Editing a nanobody against a Trm112 family protein

The surface this nanobody covers on its target, a Trm112 family protein from the TACK group, is mostly loops, with a hydrophobic stretch bordered by charged residues. Every structure and binding verdict here comes from computation rather than experiment.

Target: MKRNMVEILACPMDKHHPLELFECGSDGDKVLEGALYCTECSRFYPIIDEIPVMLPDELRDKEEEMEFLKKNRESLPEKVTGSASPWHL

Starting nanobody: QLQLVESGGGLVQAGGSMRLSCAASGTSSFDYMGWHRQAPGKQRELVAKILGGRIKYDDSVKGRFTISRDNTKNTVYLQMNSLKVEDTAVYYCAAATFIDPSQLYWGQGTQVTVSS

A model of the two together, with the target as the first chain:
Amino acid sequence: MKRNMVEILACPMDKHHPLELFECGSDGDKVLEGALYCTECSRFYPIIDEIPVMLPDELRDKEEEMEFLKKNRESLPEKVTGSASPWHL
Amino acid sequence: QLQLVESGGGLVQAGGSMRLSCAASGTSSFDYMGWHRQAPGKQRELVAKILGGRIKYDDSVKGRFTISRDNTKNTVYLQMNSLKVEDTAVYYCAAATFIDPSQLYWGQGTQVTVSS
């Protein structure tokens, strides 16, 4: 995901903008791994292999995203890893 | 708005094969394309999905079903081999984009009936 995409992204659940961006790994202007966070509904959306997973809950993969949170626990804020929706560590 | 058009369902004998197609209207490209199914009295469940370059299958269909997409036609396919009576369901195509993922698009569904 290019970092400047955060300027146009909104929470798919409540349309809140802007989302907070937390980078776990980057290459120039590209975020390779990271998280987007909605301060209104406390939902997170992982960035995996440059892909922001901004999908409704019924299409999201809990098992994959729990592994993502474990991998990136030290790089992400506690509000993302420990208390965010739809799931957390 | 995007529209999904499903085709290829019908009646097939157990052990047979069938291919489902789902074509998206317009020039949009999707970040998610997938197949879900709903058997009578059950909840809708994932069959197979493509998310970016990653493919995932439900364990009940691994080795028998293959999801693929044709990027030039904006179309996703489900090749179903070695069909079982338990595969009888309405099959739904789903698609979403990351720009507006709150808009999840579903097809109308196509019936697949596997007879013994």

Numbering is sequential along each chain, not by an antibody scheme. Every edit is in the nanobody, and each mutant is compared with its parent, the best design so far.

Problem 1. In CDR2, Arg54 and Lys56 form salt bridges with target Glu64 and Asp61, respectively; in CDR3, Pro101 touches target Pro12 and Met54. What do R54K, K56N and P101Y do together?

Solution. The mutant underperforms in silico and is dropped. It has no reliable pose, so contacts cannot explain why.

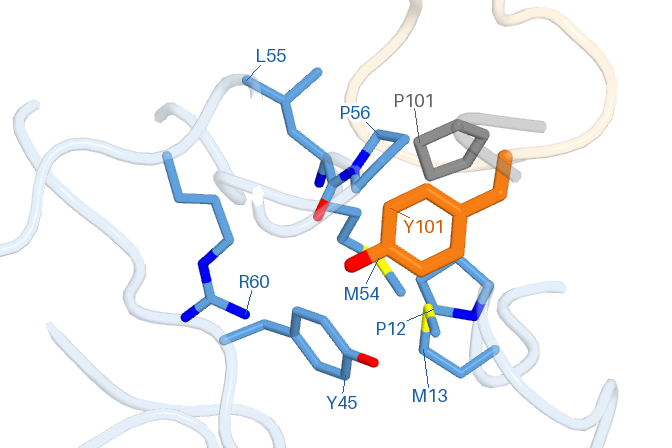
P101Y overlaid on the parent's pose near target Pro12 and Met54, with the old side chain gray, the new orange and target residues blue. In every panel, a dashed line is a polar contact in that particular model; some don't hold up in repeat predictions, and the text doesn't count them.

Problem 2. Ala96 in CDR3 grazes target Leu55. How does A96V fare?

Solution. Predicted affinity increases, and this mutant becomes the parent. Val96 rests against target Leu55, its extra methyl groups probably filling a hydrophobic gap.

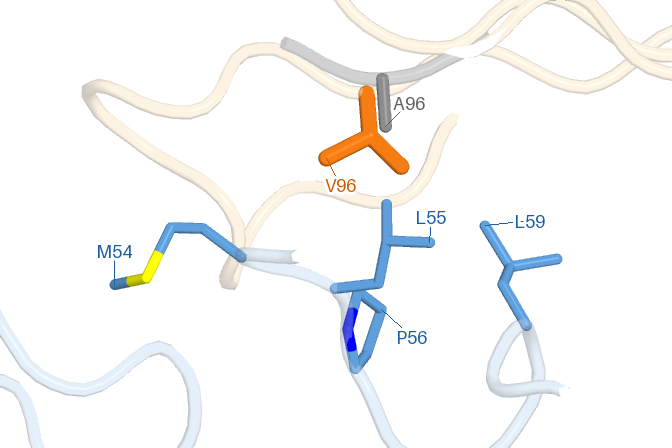
A96V beside target Leu55 and Leu59.

Problem 3. Arg54 now pairs with target Asp49 and Glu64. What follows from R54F?

Solution. The edit is expected to hurt and is discarded. Phe54 lies against target Asp49 and Ile51, but this packing apparently cannot replace the salt bridges.

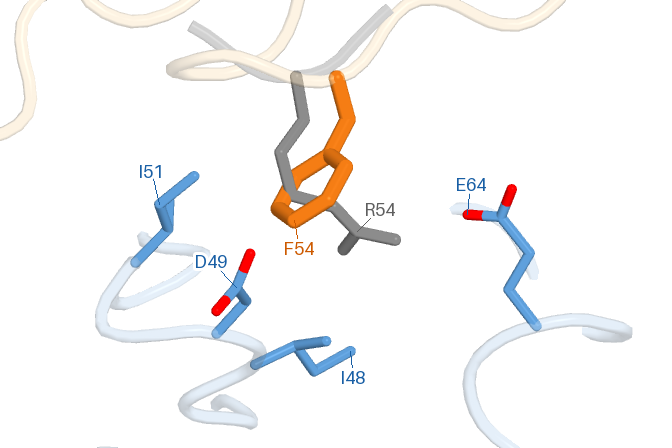
R54F near target Asp49, Ile51 and Glu64.

Problem 4. Gly52 in CDR2 brushes target Ile51, Arg54 holds its salt bridges, and Ser102 in CDR3 meets target Lys15. What about G52L, R54H and S102F?

Solution. This is a poorer predicted binder, so the parent stays. In a shifted pose, Leu52 touches target Pro52, His54 target Ile51, and Phe102 target Pro12, Met13, Leu55 and Pro56. Binder Asp100 gains a salt bridge to target Lys15, but binder Lys49 and Lys56 lose theirs to target Asp61. Lost charge pairing may contribute, though no edit is isolated.

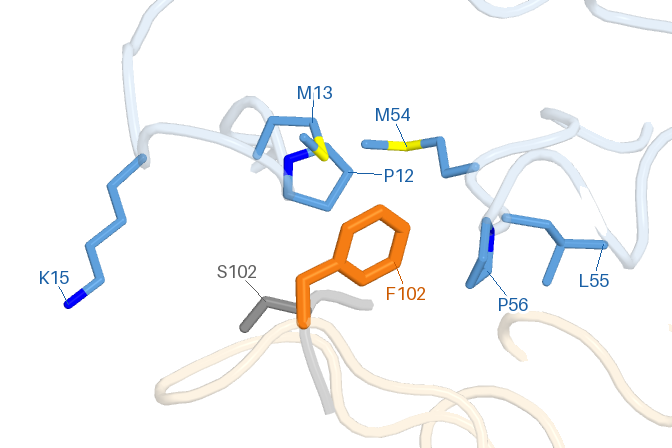
S102F among target Pro12, Met13, Leu55 and Pro56.

Problem 5. Arg54 pairs with target acids, Val96 contacts target Leu55, and Leu104 in CDR3 covers target Pro56, Glu58 and Leu59. How do R54A, V96E and L104N fare?

Solution. Predicted affinity decreases sharply, and the edits are dropped. No dependable pose emerges; removing a positive charge and placing an acid beside a leucine are both plausible costs.

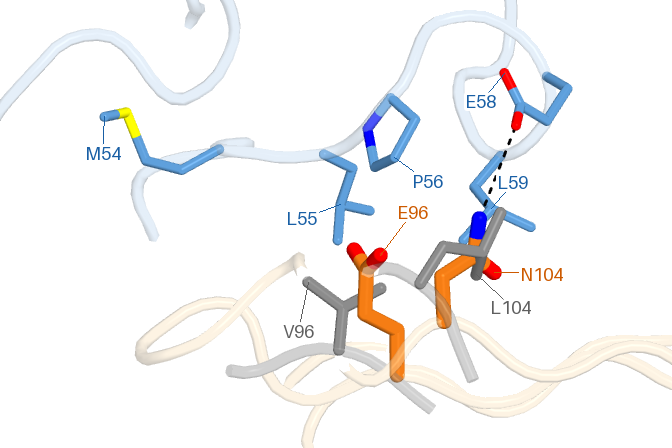
V96E and L104N near target Leu55, Pro56 and Leu59.

Problem 6. Pro101 rests on target Pro12. Does P101V matter?

Solution. The prediction hardly moves, and the parent stays. Val101 meets target Lys15, and binder Asp100 gains backbone hydrogen bonds to target Ile8 and Ala10, while binder Phe98 leaves target Ile51. These changes may cancel.

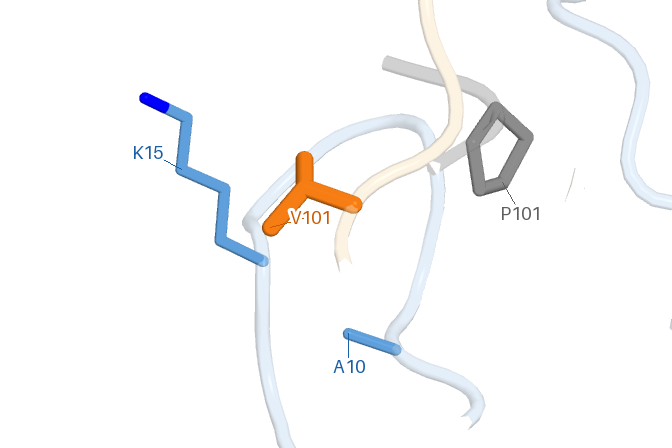
P101V near target Ala10 and Lys15, with the parent overlaid on the new pose.

Problem 7. Ser102 lies against target Lys15. What does S102G do?

Solution. The mutant is superior by the score and becomes the parent. Gly102 only skims target Pro12, and binder Lys49 loses its bridge to target Asp61, so the contacts leave the gain unexplained.

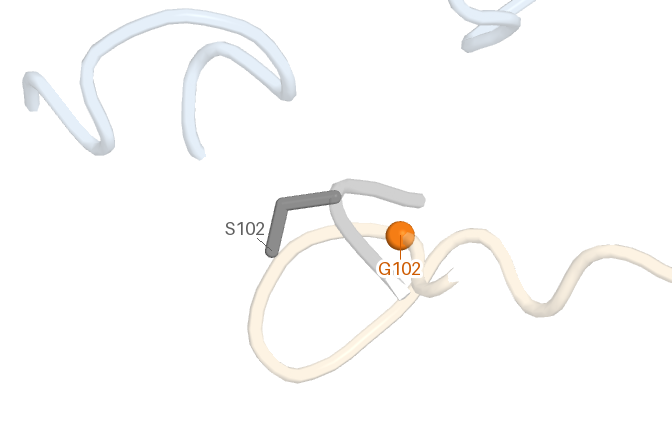
S102G with the parent overlaid on the new pose and no target residue close enough to draw.

Problem 8. Tyr32 in CDR1 sits against target Leu55 and Leu59. What happens with Y32R?

Solution. It is a far poorer predicted binder, so tyrosine stays. The pose is uncertain, but a charged side chain probably suits these leucines less than an aromatic ring does.

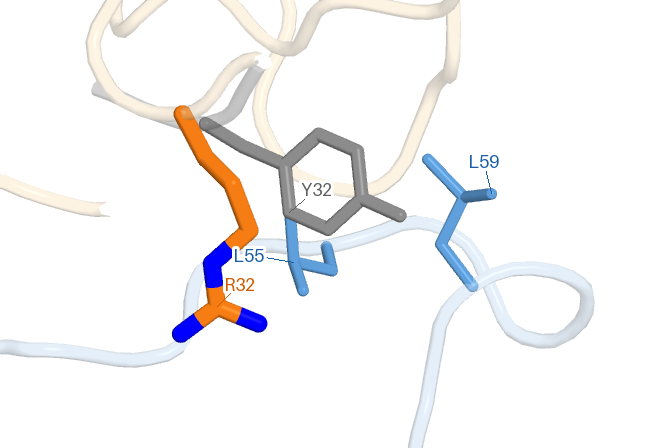
Y32R overlaid on the parent's pose beside target Leu55 and Leu59.

Problem 9. Leu104 covers target Pro56, Glu58 and Leu59. How does L104A compare?

Solution. Predicted affinity is about level, and the parent stays. Ala104 scarcely reaches those residues, but binder Lys49 gains bridges to target Asp61 and Glu64, and binder Phe98 reaches target Val53, perhaps compensating.

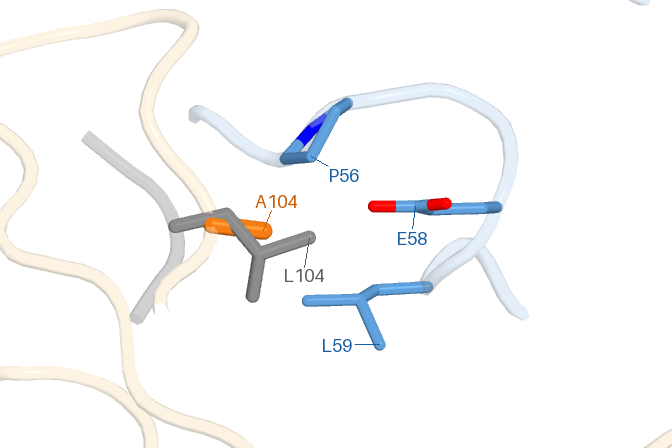
L104A near target Pro56, Glu58 and Leu59.

Problem 10. Leu51 in CDR2 contacts target Ile51, Val53 and Leu55; Lys56 pairs with target Asp61; Gly102 skims target Pro12. What do L51I, K56S and G102S bring?

Solution. Together they are expected to hurt and are discarded. Binder Ile51 retains only target Val53, Ser56 grazes target Glu64, and Ser102 brushes target Pro12 and Lys15. Lost packing and the missing Lys56 bridge may outweigh new salt bridges from binder Lys49.

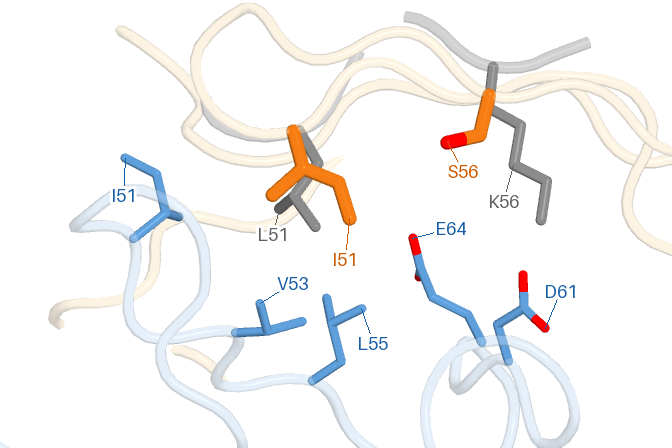
L51I and K56S near target Val53, Asp61 and Glu64.

Problem 11. In CDR3, Ile99 touches target Ile8, Pro101 now meets target Ala10, and Leu104 covers target Pro56, Glu58 and Leu59. What about I99A, P101G and L104A?

Solution. The mutant outperforms the parent in silico and replaces it. Both alanines make only light contact, while the Gly101 backbone hydrogen-bonds to target Lys15. Binder His36 reaches target Leu59, and binder Lys49 bridges to target Asp61 and Glu64. A slimmer loop may seat better, though no single edit can be credited.

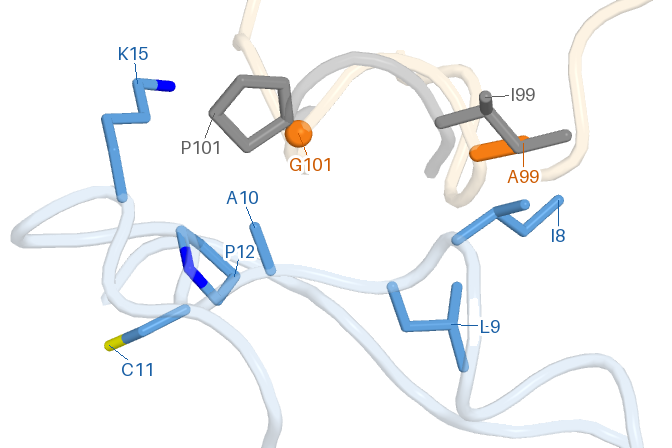
P101G and I99A near target Ile8, Ala10 and Lys15.

Problem 12. Phe98 in CDR3 spans target Ile51 through Leu55. How does F98H fare?

Solution. It is far inferior by the score and is dropped. His98 keeps only target Met54, suggesting that a smaller, more polar ring cannot cover this hydrophobic stretch.

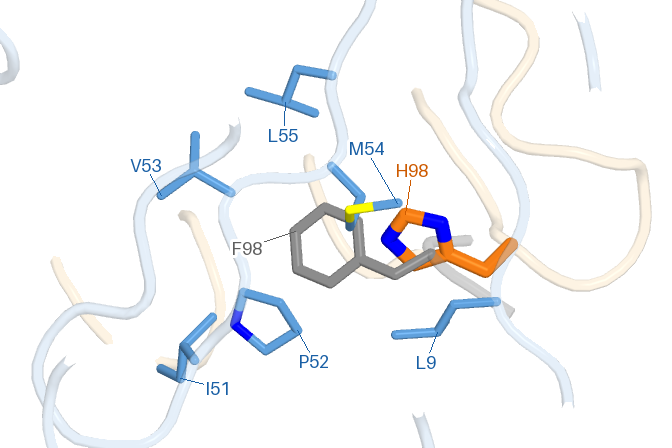
F98H beside target Ile51 through Leu55.

Problem 13. Leu51 now rests on target Val53. What does L51I do alone?

Solution. The two designs roughly tie in silico, and leucine stays. Binder Ile51 only brushes target Ile51, Val53 and Leu55, so close packing here seems dispensable.

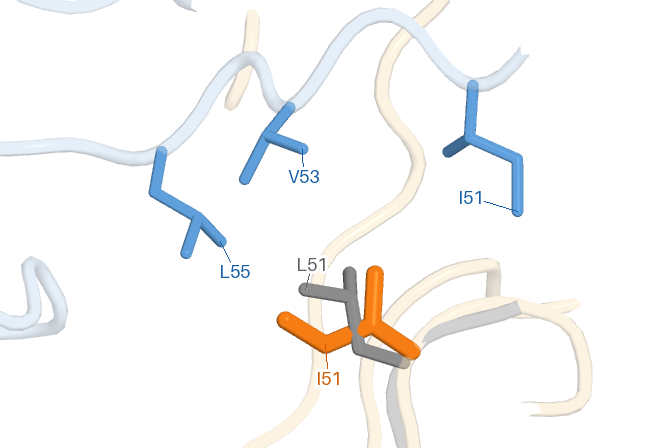
L51I near target Ile51, Val53 and Leu55.

Problem 14. Ser29 in CDR1 and Gly53 in CDR2 make no lasting contact; Gly102 skims target Pro12, Met54 and Pro56. What follows from S29D, G53D and G102S?

Solution. Predicted affinity is essentially unchanged, so the parent stays. Neither aspartate engages the target. Ser102 meets target Pro12 and Met54 and hydrogen-bonds to the latter's backbone, perhaps offset by binder Phe98 losing target Ile51.

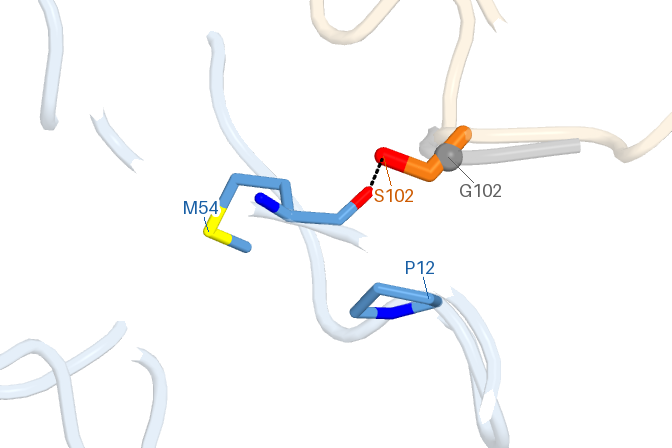
G102S beside target Pro12 and Met54.

Problem 15. Lys49 in CDR2 pairs with target Asp61 and Glu64. Does K49R change anything?

Solution. The edit is about neutral by the score and is not kept. Arg49 makes the same bridges, so either positive side chain appears to serve.

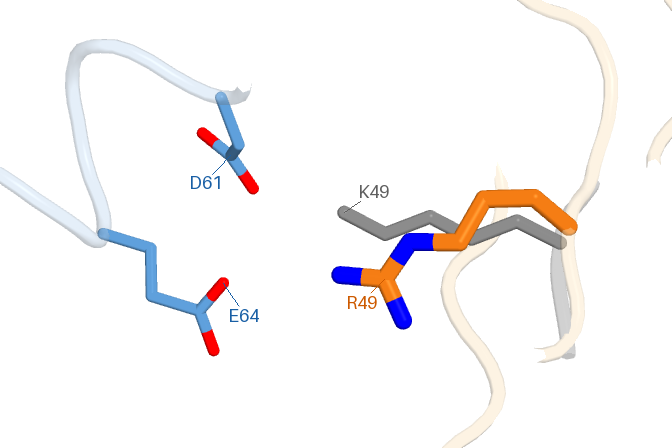
K49R near target Asp61 and Glu64.

Problem 16. Gly52 grazes target Ile51. What happens with G52F?

Solution. Predicted affinity decreases steeply, and glycine stays. Binder Phe52 and Leu51 now press on target Ile51 while binder Phe98 loses it, so the added ring may crowd the interface.

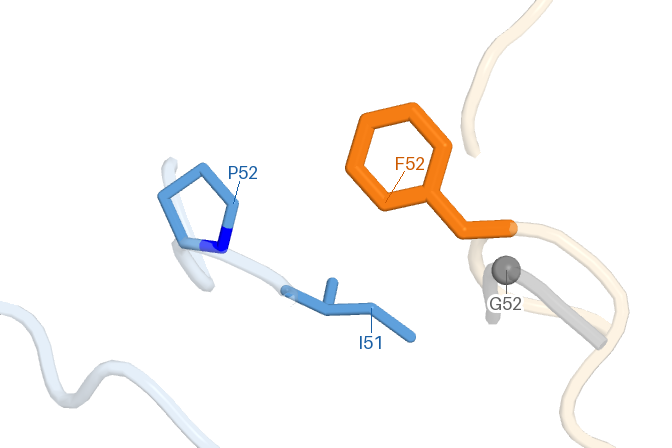
G52F beside target Ile51 and Pro52.

The best design is mutant 11, carrying A96V, I99A, P101G, S102G and L104A. It is a far better predicted binder than the start, with moderate confidence in its modelled interface.

Final nanobody: QLQLVESGGGLVQAGGSMRLSCAASGTSSFDYMGWHRQAPGKQRELVAKILGGRIKYDDSVKGRFTISRDNTKNTVYLQMNSLKVEDTAVYYCAAVTFADGGQAYWGQGTQVTVSS

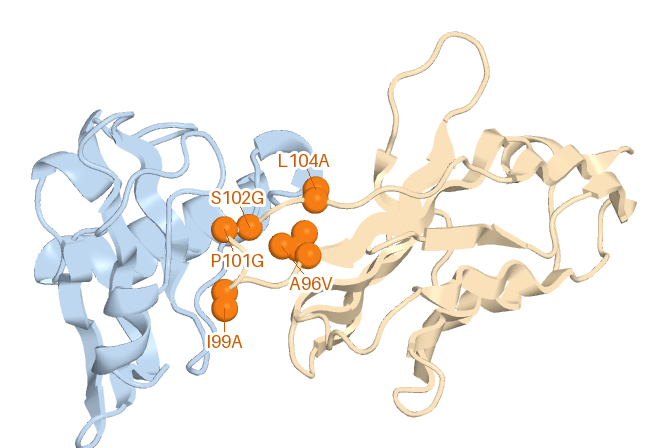
The final complex, with the target pale blue, the binder pale orange and side chains that differ from the start as orange spheres.

The predictions favor covering the target's hydrophobic surface, Ile51 through Leu55 plus Leu59, with aromatic binder Phe98 and Tyr32 and a compact Val96. Positive side chains at binder positions 49, 54 and 56 complement target Asp61 and Glu64, while framework His36 and Trp106 meet target Leu59. Glycine is modelled to suit binder position 102, and small residues at 99, 101 and 104 are favored as a group.

In the binder, the predictions argue against bulk at position 52, arginine at 32, a polar ring at 98 and giving up the salt bridging of Arg54.